Side-chain changes in a minibinder against a Eubacteriales helix-turn-helix protein

The target is a protein from Eubacteriales containing a helix-turn-helix conjugative transposon-like domain. The binder is a helical minibinder of 94 residues.

Target sequence: MQKDSRKNEERLLPFETIKAATEGDVDAMDKILKHYKPYIVKLSIRTDGDKSYIDEDLRERLEAKLIAKTLEFETA

Starting binder sequence: SKEAYVKIAKGYINIAKELLPKDVKLSFEYVNKGFDVFAEYVKKYSPYKLDYDAFALSLMLLLAYAEIISKAPPEDKKELKKEFQEKYEKVANS

The predicted pose of the binder on its target:
């Protein structure tokens, strides 16, 4: 059975993924980043008149913040 | 309305953040209120997939819970993580 084509990646991530990422699992953290990337990209769009472009510095900072906050669950 | 749910959830999240680090328990109560509004929003308006606002709220909630729990006394963290997991999974598994 092909599970990849049937996954609903537009729902909340399984909590097991969140938990693994908080424990330092790189593959789990990558899943979190990919899950929220469209939203993070949208937050990093700047508009100058009618033109839009991605502020890459802001995008990188938002991704780093997501990683740091996820790891904060564990450092306590 | 749909927009009201989003605004109210964000309001609760903002209150929870403003209570940090001063009152972690009350902060956690308010972020729980924000989560409950988010859960109702998903049930009413986004039951099959997250729309943009549900994505945004879920991320804001995840970050808020992480910050609140990180500032909690060490002896409380396990219980707070458990409470968050239970609320999260009700929505994720529905």
């Amino acid at each position: 059975m092909q599970k990849d084509s049937r996954k609903n990646e537009e729902r909340l991530l399984p909590f097991e993924t969140i938990k693994a990422a908080t424990e330092g699992d790189v593959d789990a953290m990558d899943k979190i980043l990919k899950h929220y990337k469209p939203y993070i990209v949208k937050l990093s769009i700047r508009t100058d008149g009618d033109k839009s472009y991605i502020d890459e510095d802001l995008r990188e900072r938002l991704e780093a913040k997501l990683i740091a906050k996820t790891l904060e669950f564990e450092t306590a | 309305s749909k927009e009201a749910y989003v605004k109210i959830a964000k309001g609760y999240i903002n209150i929870a953040k403003e209570l940090l680090p001063k009152d972690v328990k009350l902060s956690f109560e308010y972020v729980n209120k924000g989560f409950d509004v988010f859960a109702e929003y998903v049930k009413k308006y986004s039951p099959y997939k997250l729309d943009y606002d549900a994505f945004a709220l879920s991320l804001m909630l995840l970050l808020a819970y992480a910050e609140i729990i990180s500032k909690a006394p060490p002896e409380d963290k396990k219980e707070l993580k458990k409470e968050f997991q239970e609320k999260y999974e009700k929505v994720a598994n529905s």

The site spans several target helices and a loop. Binder helix 3 lies against target Tyr36, Tyr39, Leu66, Lys69 and Phe73, while helix 4 covers target Leu12 and Phe15. A binder loop pairs with the backbone of target Glu10. Every structure and binding effect here is computed rather than measured.

Each mutant is built on the best design so far, called the working design, and compared with it. All changes are in the binder.

1. Ala66Leu enlarges a helix 3 residue that rests against target Lys69 and Phe73. Given this change, the mutant is expected to surpass the starting design in binding the target. The leucine keeps both neighbours and also reaches target Thr70, probably filling space that alanine leaves empty. Nearby, binder Tyr88 gains target Ile18, while binder Ser70 and Phe84 lose contacts. The change is kept.

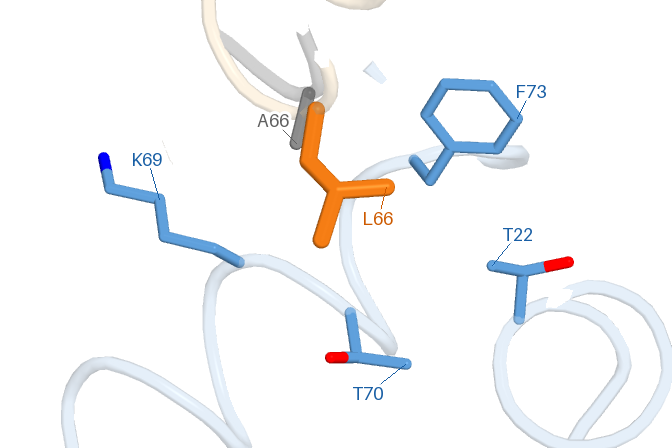
Ala66Leu, with the old side chain in gray, the new one in orange, and target Thr22, Lys69, Thr70 and Phe73 in blue. The close-ups each come from a single predicted structure, whose polar contacts are dashed; some don't hold up in repeat predictions, and the text doesn't count them.

2. Glu89Leu removes a helix 4 carboxylate that lies on target Phe15, near the like charge of target Glu16. With this change, the modelled binder appears to bind less tightly. Leucine only grazes Phe15, so lost packing may outweigh any relief from repulsion. Glu89 stays.

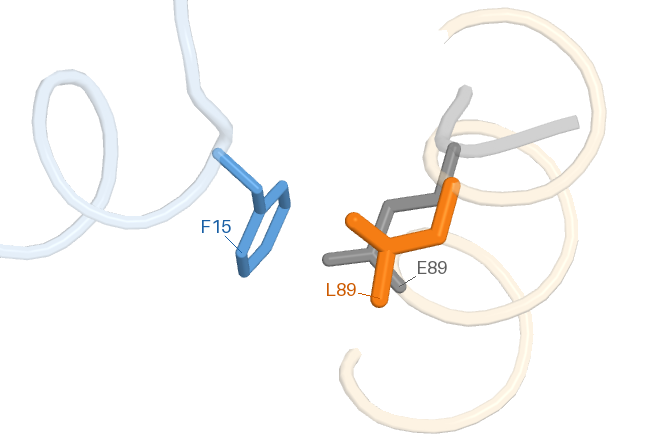
Glu89Leu beside target Phe15.

3. Phe38Glu + Tyr88Phe alters two residues that touch target Leu12, from helices 2 and 4. Tyr88 also meets target Leu13, Phe15 and Ile18 and hydrogen-bonds to the Leu13 backbone. The predicted affinity comes out far behind that of the working design. The mutant cannot be placed reliably on the target. A charge beside a nonpolar patch and a missing hydroxyl are both plausible costs, and neither change is kept.

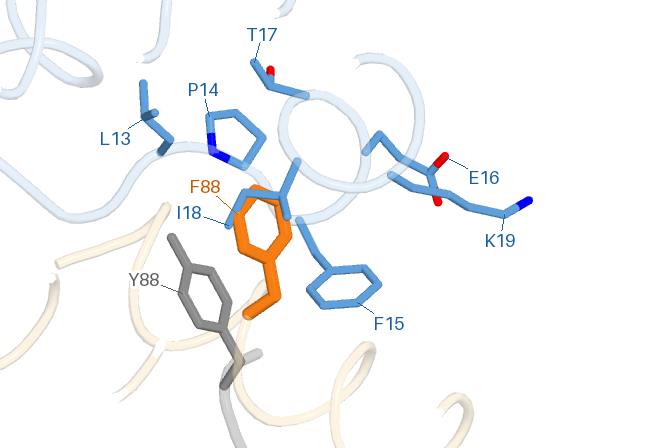
Tyr88Phe laid onto the earlier design's pose, with target residues including Leu13, Phe15 and Ile18.

4. Leu63Phe + Val91Phe puts rings in place of a helix 3 leucine touching target Leu66 and Lys69 and a helix 4 valine touching target Leu12. With this pair, the computed association seems to deteriorate. The bound arrangement is uncertain, so crowding by either ring is only a guess. Both changes are dropped.

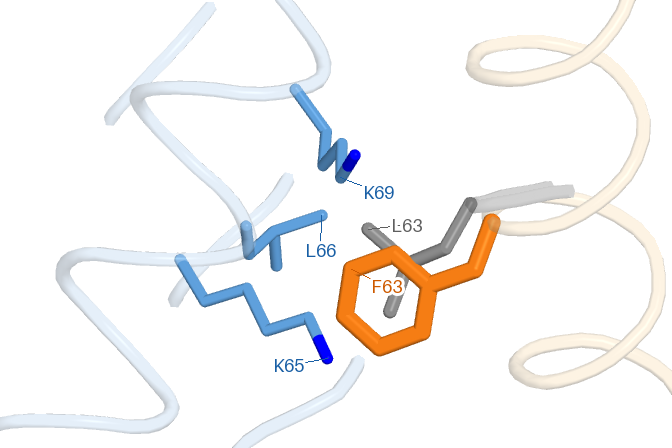
Leu63Phe with target Lys65, Leu66 and Lys69.

5. Phe55Gln replaces a helix 3 ring lying against target Glu10, His35 and Tyr36. This mutant is expected to surpass the working design in binding. Glutamine hydrogen-bonds to target His35 and the Arg11 backbone and rests on target Tyr39, although binder Phe38 loses target Leu12. An amide can both donate and accept hydrogen bonds, which likely suits this partly polar spot. Gln55 is carried forward.

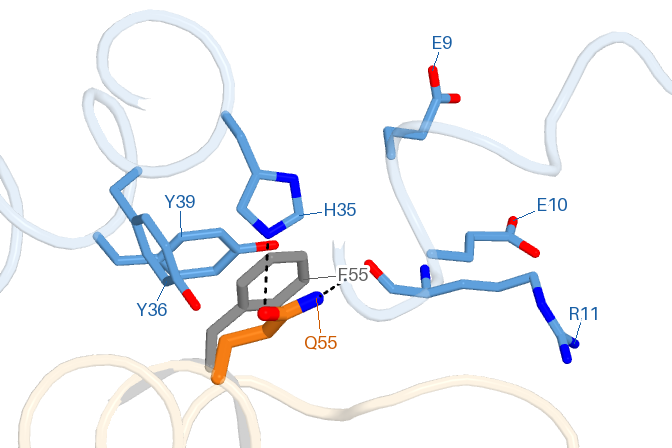
Phe55Gln among target Glu10, Arg11, His35, Tyr36 and Tyr39.

6. Ala4Leu + Lys49Arg changes a helix 1 residue with no lasting target contact and a loop residue touching target Glu10. With both, the binder is predicted to bind more tightly. Leu4 remains off the interface and Arg49 stays on Glu10. Binder Phe38 regains target Leu12, and binder Glu67 meets target Lys69. Arginine's broad charged group may suit the acidic neighbour, but leucine could act through the fold, and the two effects cannot be separated. Both are kept.

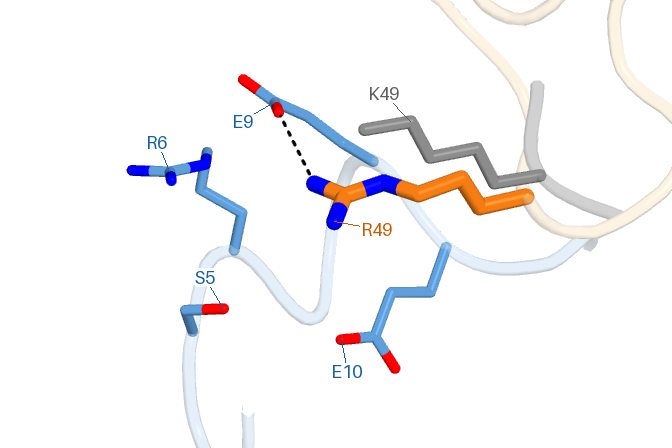
Lys49Arg near target Ser5, Arg6, Glu9 and Glu10.

7. Tyr48Asn shrinks a loop residue that only brushes target Glu10. The predicted affinity comes out about even with that of the working design. Asparagine makes similarly faint contact with target Arg11, and binder Ser94 gains a backbone hydrogen bond to that arginine. Side chain 48 seems to contribute little, and the working design keeps tyrosine.

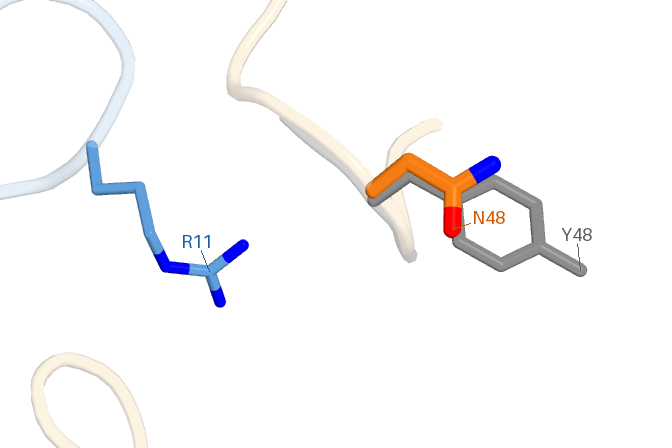
Tyr48Asn next to target Arg11.

8. Leu59Met + Leu66Phe exchanges two helix 3 leucines, the first touching target Tyr36 and Leu66, the second target Lys69, Thr70 and Phe73. The modelled association deteriorates sharply. Met59 trades target Leu66 for Ile40, and Phe66 extends to target Ile18 and Thr22. Meanwhile binder Tyr88 loses target Ile18, and binder Glu67 loses target Lys69. The ring may displace useful packing, though this pair alone cannot assign the cost. Both leucines stay.

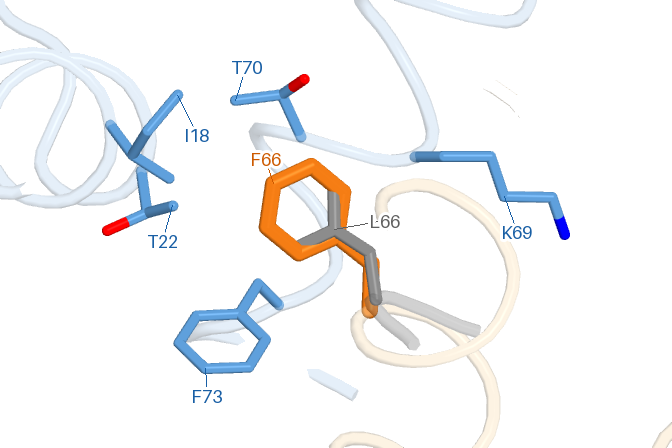
Leu66Phe with target Ile18, Thr22, Lys69, Thr70 and Phe73.

9. Leu62Phe enlarges the helix 3 residue that sits on target Ile18. Given this change, the mutant is expected to fall far short of the working design in binding. No dependable model of the complex emerges. A space that fits leucine may be too tight for a rigid ring, and the change is discarded.

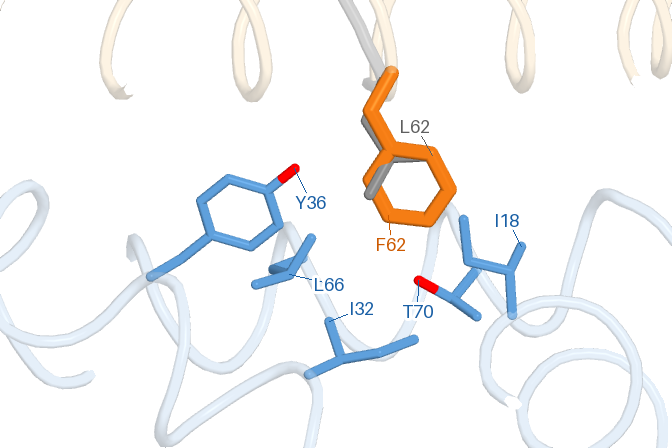
Leu62Phe amid target Ile18, Ile32, Tyr36, Leu66 and Thr70.

10. Lys17Glu reverses a helix 1 charge that lies near target Lys65. In the prediction, the binder appears to bind about as tightly as before. The like-charge pairing disappears, but glutamate finds no steady partner, suggesting that charge here matters little. The change is not adopted at this step.

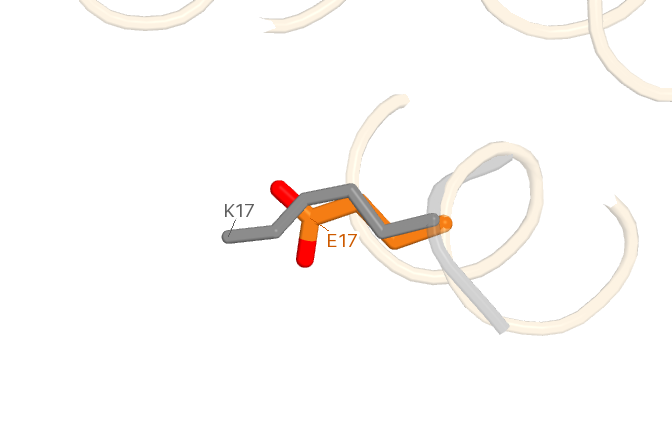
Lys17Glu, with no target residue close enough to be drawn.

11. Lys81Arg alters a helix 4 residue that leans on target Phe73 and forms a salt bridge with target Glu74. The computed affinity comes out far behind that of the working design. Arginine keeps both interactions and adds a hydrogen bond to the Phe73 backbone, so the contacts do not explain the loss. Lys81 stays.

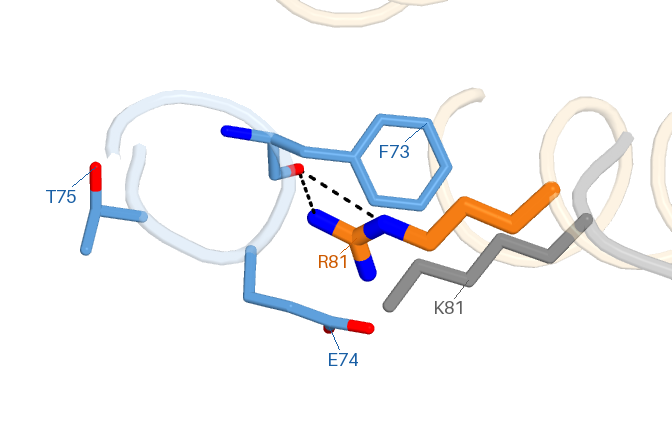
Lys81Arg beside target Phe73, Glu74 and Thr75.

12. Leu63Tyr replaces the helix 3 leucine nestled against target Lys65, Leu66 and Lys69. With this change, the predicted association deteriorates greatly. Tyrosine hydrogen-bonds to the backbone of target Leu62 but gives up target Lys69. A long, flat side chain probably fits less well than a compact branched one, consistent with mutant 4. Leucine is retained.

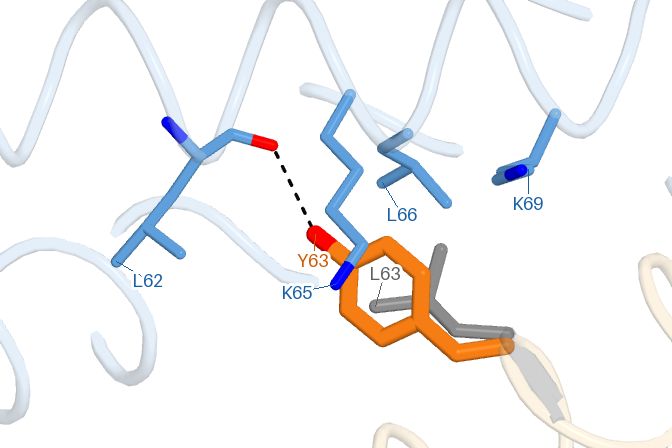
Leu63Tyr with target Leu62, Lys65, Leu66 and Lys69.

13. Ser58Leu + Leu63Trp changes that same leucine and a helix 3 serine that hydrogen-bonds to target Tyr36. The mutant is expected to fall far short of the working design in binding, and its position on the target is unresolved. Leu58 has no hydroxyl for the bond, and tryptophan is bulkier still than the other rings tried at 63. Either could be responsible, and neither is kept.

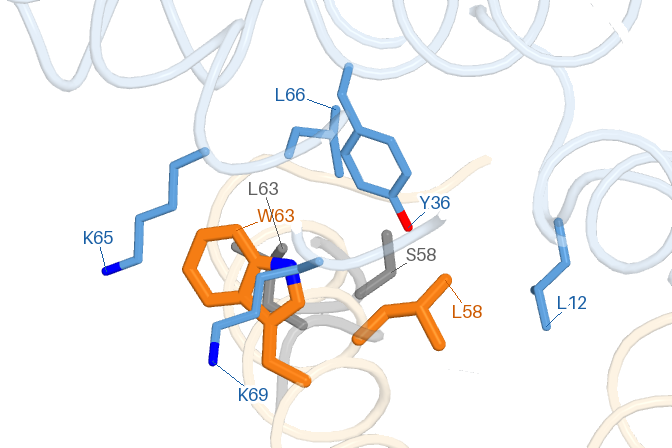
Ser58Leu + Leu63Trp with target Leu12, Tyr36, Lys65, Leu66 and Lys69.

14. Gln55His + Tyr88Phe alters two residues that hydrogen-bond to the target backbone, Gln55 at Asn8 and Arg11 and Tyr88 at Leu13. Gln55 also bonds to target His35. With this pair, the modelled binder appears to bind much less tightly. All those bonds vanish: His55 bonds to target Tyr39 instead, and Phe88 keeps only its packing against target Leu12, Phe15 and Ile18. Lost polar anchoring at either position or both is the likely cause. The pair is dropped.

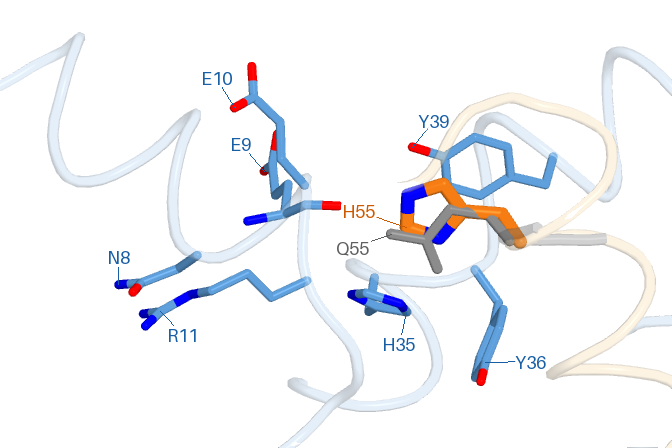
Gln55His among target residues including Asn8, Glu10, Arg11, His35 and Tyr39.

15. Leu66Phe, now alone, replaces the leucine lying on target Lys69, Thr70 and Phe73. The predicted affinity comes out far behind that of the working design. As in mutant 8, the ring reaches target Ile18 and Thr22, while binder Tyr88 and Glu67 lose target Ile18 and Lys69, respectively. New backbone hydrogen bonds involving target Arg11 and Ala76 do not compensate. This change is thus enough for a large loss, probably by intruding on its neighbours' packing. Leucine stays.

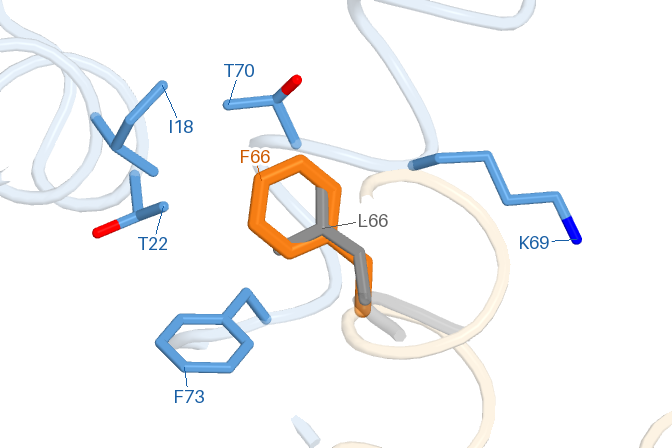
Leu66Phe as a single change, with target Ile18, Thr22, Lys69, Thr70 and Phe73.

16. Lys17Glu + Met60Phe combines the charge reversal near target Lys65 with a change to a helix 3 methionine that has no consistent target contact. With this pair, the computed association seems to improve. Phe60 settles on target Leu43, as does binder Tyr52, while Glu17 again has no partner. Since Lys17Glu alone is about neutral, the added nonpolar cover from Phe60 is the likelier source of the gain. Both changes are carried forward.

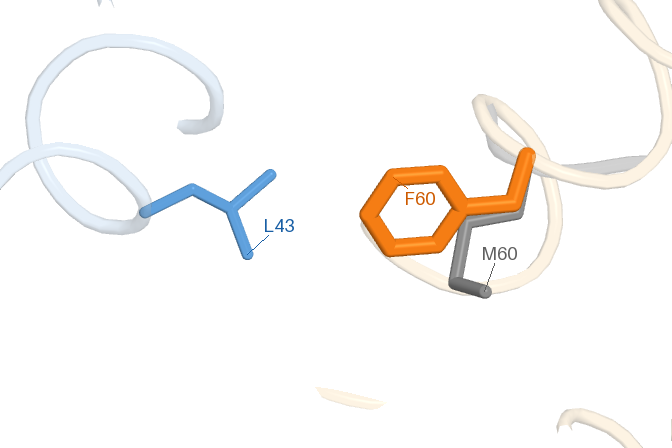
Met60Phe beside target Leu43.

17. Leu66Met + Tyr88Phe changes the leucine on target Lys69, Thr70 and Phe73 and the tyrosine bonded to the target Leu13 backbone. The mutant is expected to fall far short of the working design in binding. Methionine keeps the same neighbours, but Phe88 loses the bond and target Ile18, and binder Phe38 leaves target Leu12. Every mutant containing Tyr88Phe fares much worse, which points to the hydroxyl, although that change is never tested alone. Neither change is kept.

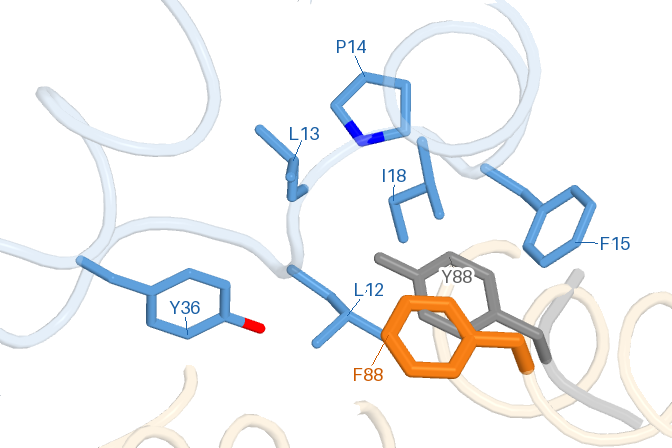
Tyr88Phe with target Leu12, Leu13, Pro14, Phe15, Ile18 and Tyr36.

The best design overall is mutant 16, carrying Ala4Leu + Lys17Glu + Lys49Arg + Phe55Gln + Met60Phe + Ala66Leu. It is predicted to bind far better than the starting design, with a confidently modelled interface.

Final binder sequence: SKELYVKIAKGYINIAEELLPKDVKLSFEYVNKGFDVFAEYVKKYSPYRLDYDAQALSLFLLLAYLEIISKAPPEDKKELKKEFQEKYEKVANS

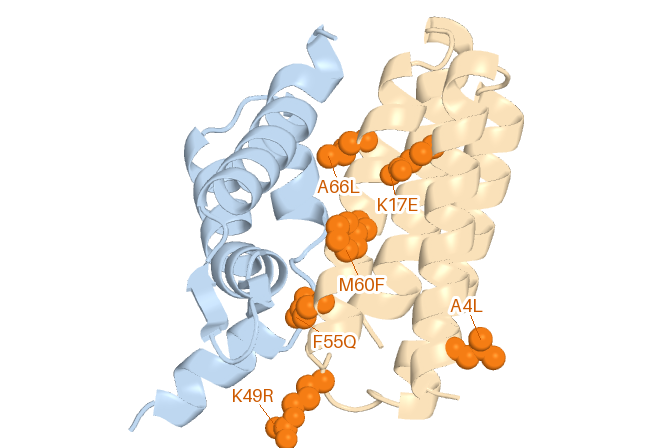
The final complex, with the target in pale blue, the binder in pale orange and the side chains that differ from the start as orange spheres.

Against this target, the predictions favor a row of leucines on binder helix 3, at 59, 62, 63 and 66, covering target Ile18, Tyr36, Ile40 and the helical face from Lys65 to Phe73. Binder Phe60 and Tyr52 extend that cover to target Leu43, while binder Phe38, Phe84, Tyr88 and Val91 enclose the patch formed by target Leu12 and Phe15.

They also favor specific polar groups on the binder: glutamine at 55 for target His35, serine at 58 for target Tyr36 and tyrosine at 88 for the target Leu13 backbone, the last two judged only from paired changes. Binder Arg49, Glu67 and Lys81 form modelled salt bridges with target Glu10, Lys69 and Glu74, respectively.

The predictions argue against aromatic rings at binder 62, 63 and 66, arginine at 81, leucine at 89 and, less certainly, a charge at 38. Added bulk is favored where it appears to cover unused surface without displacing neighbouring contacts.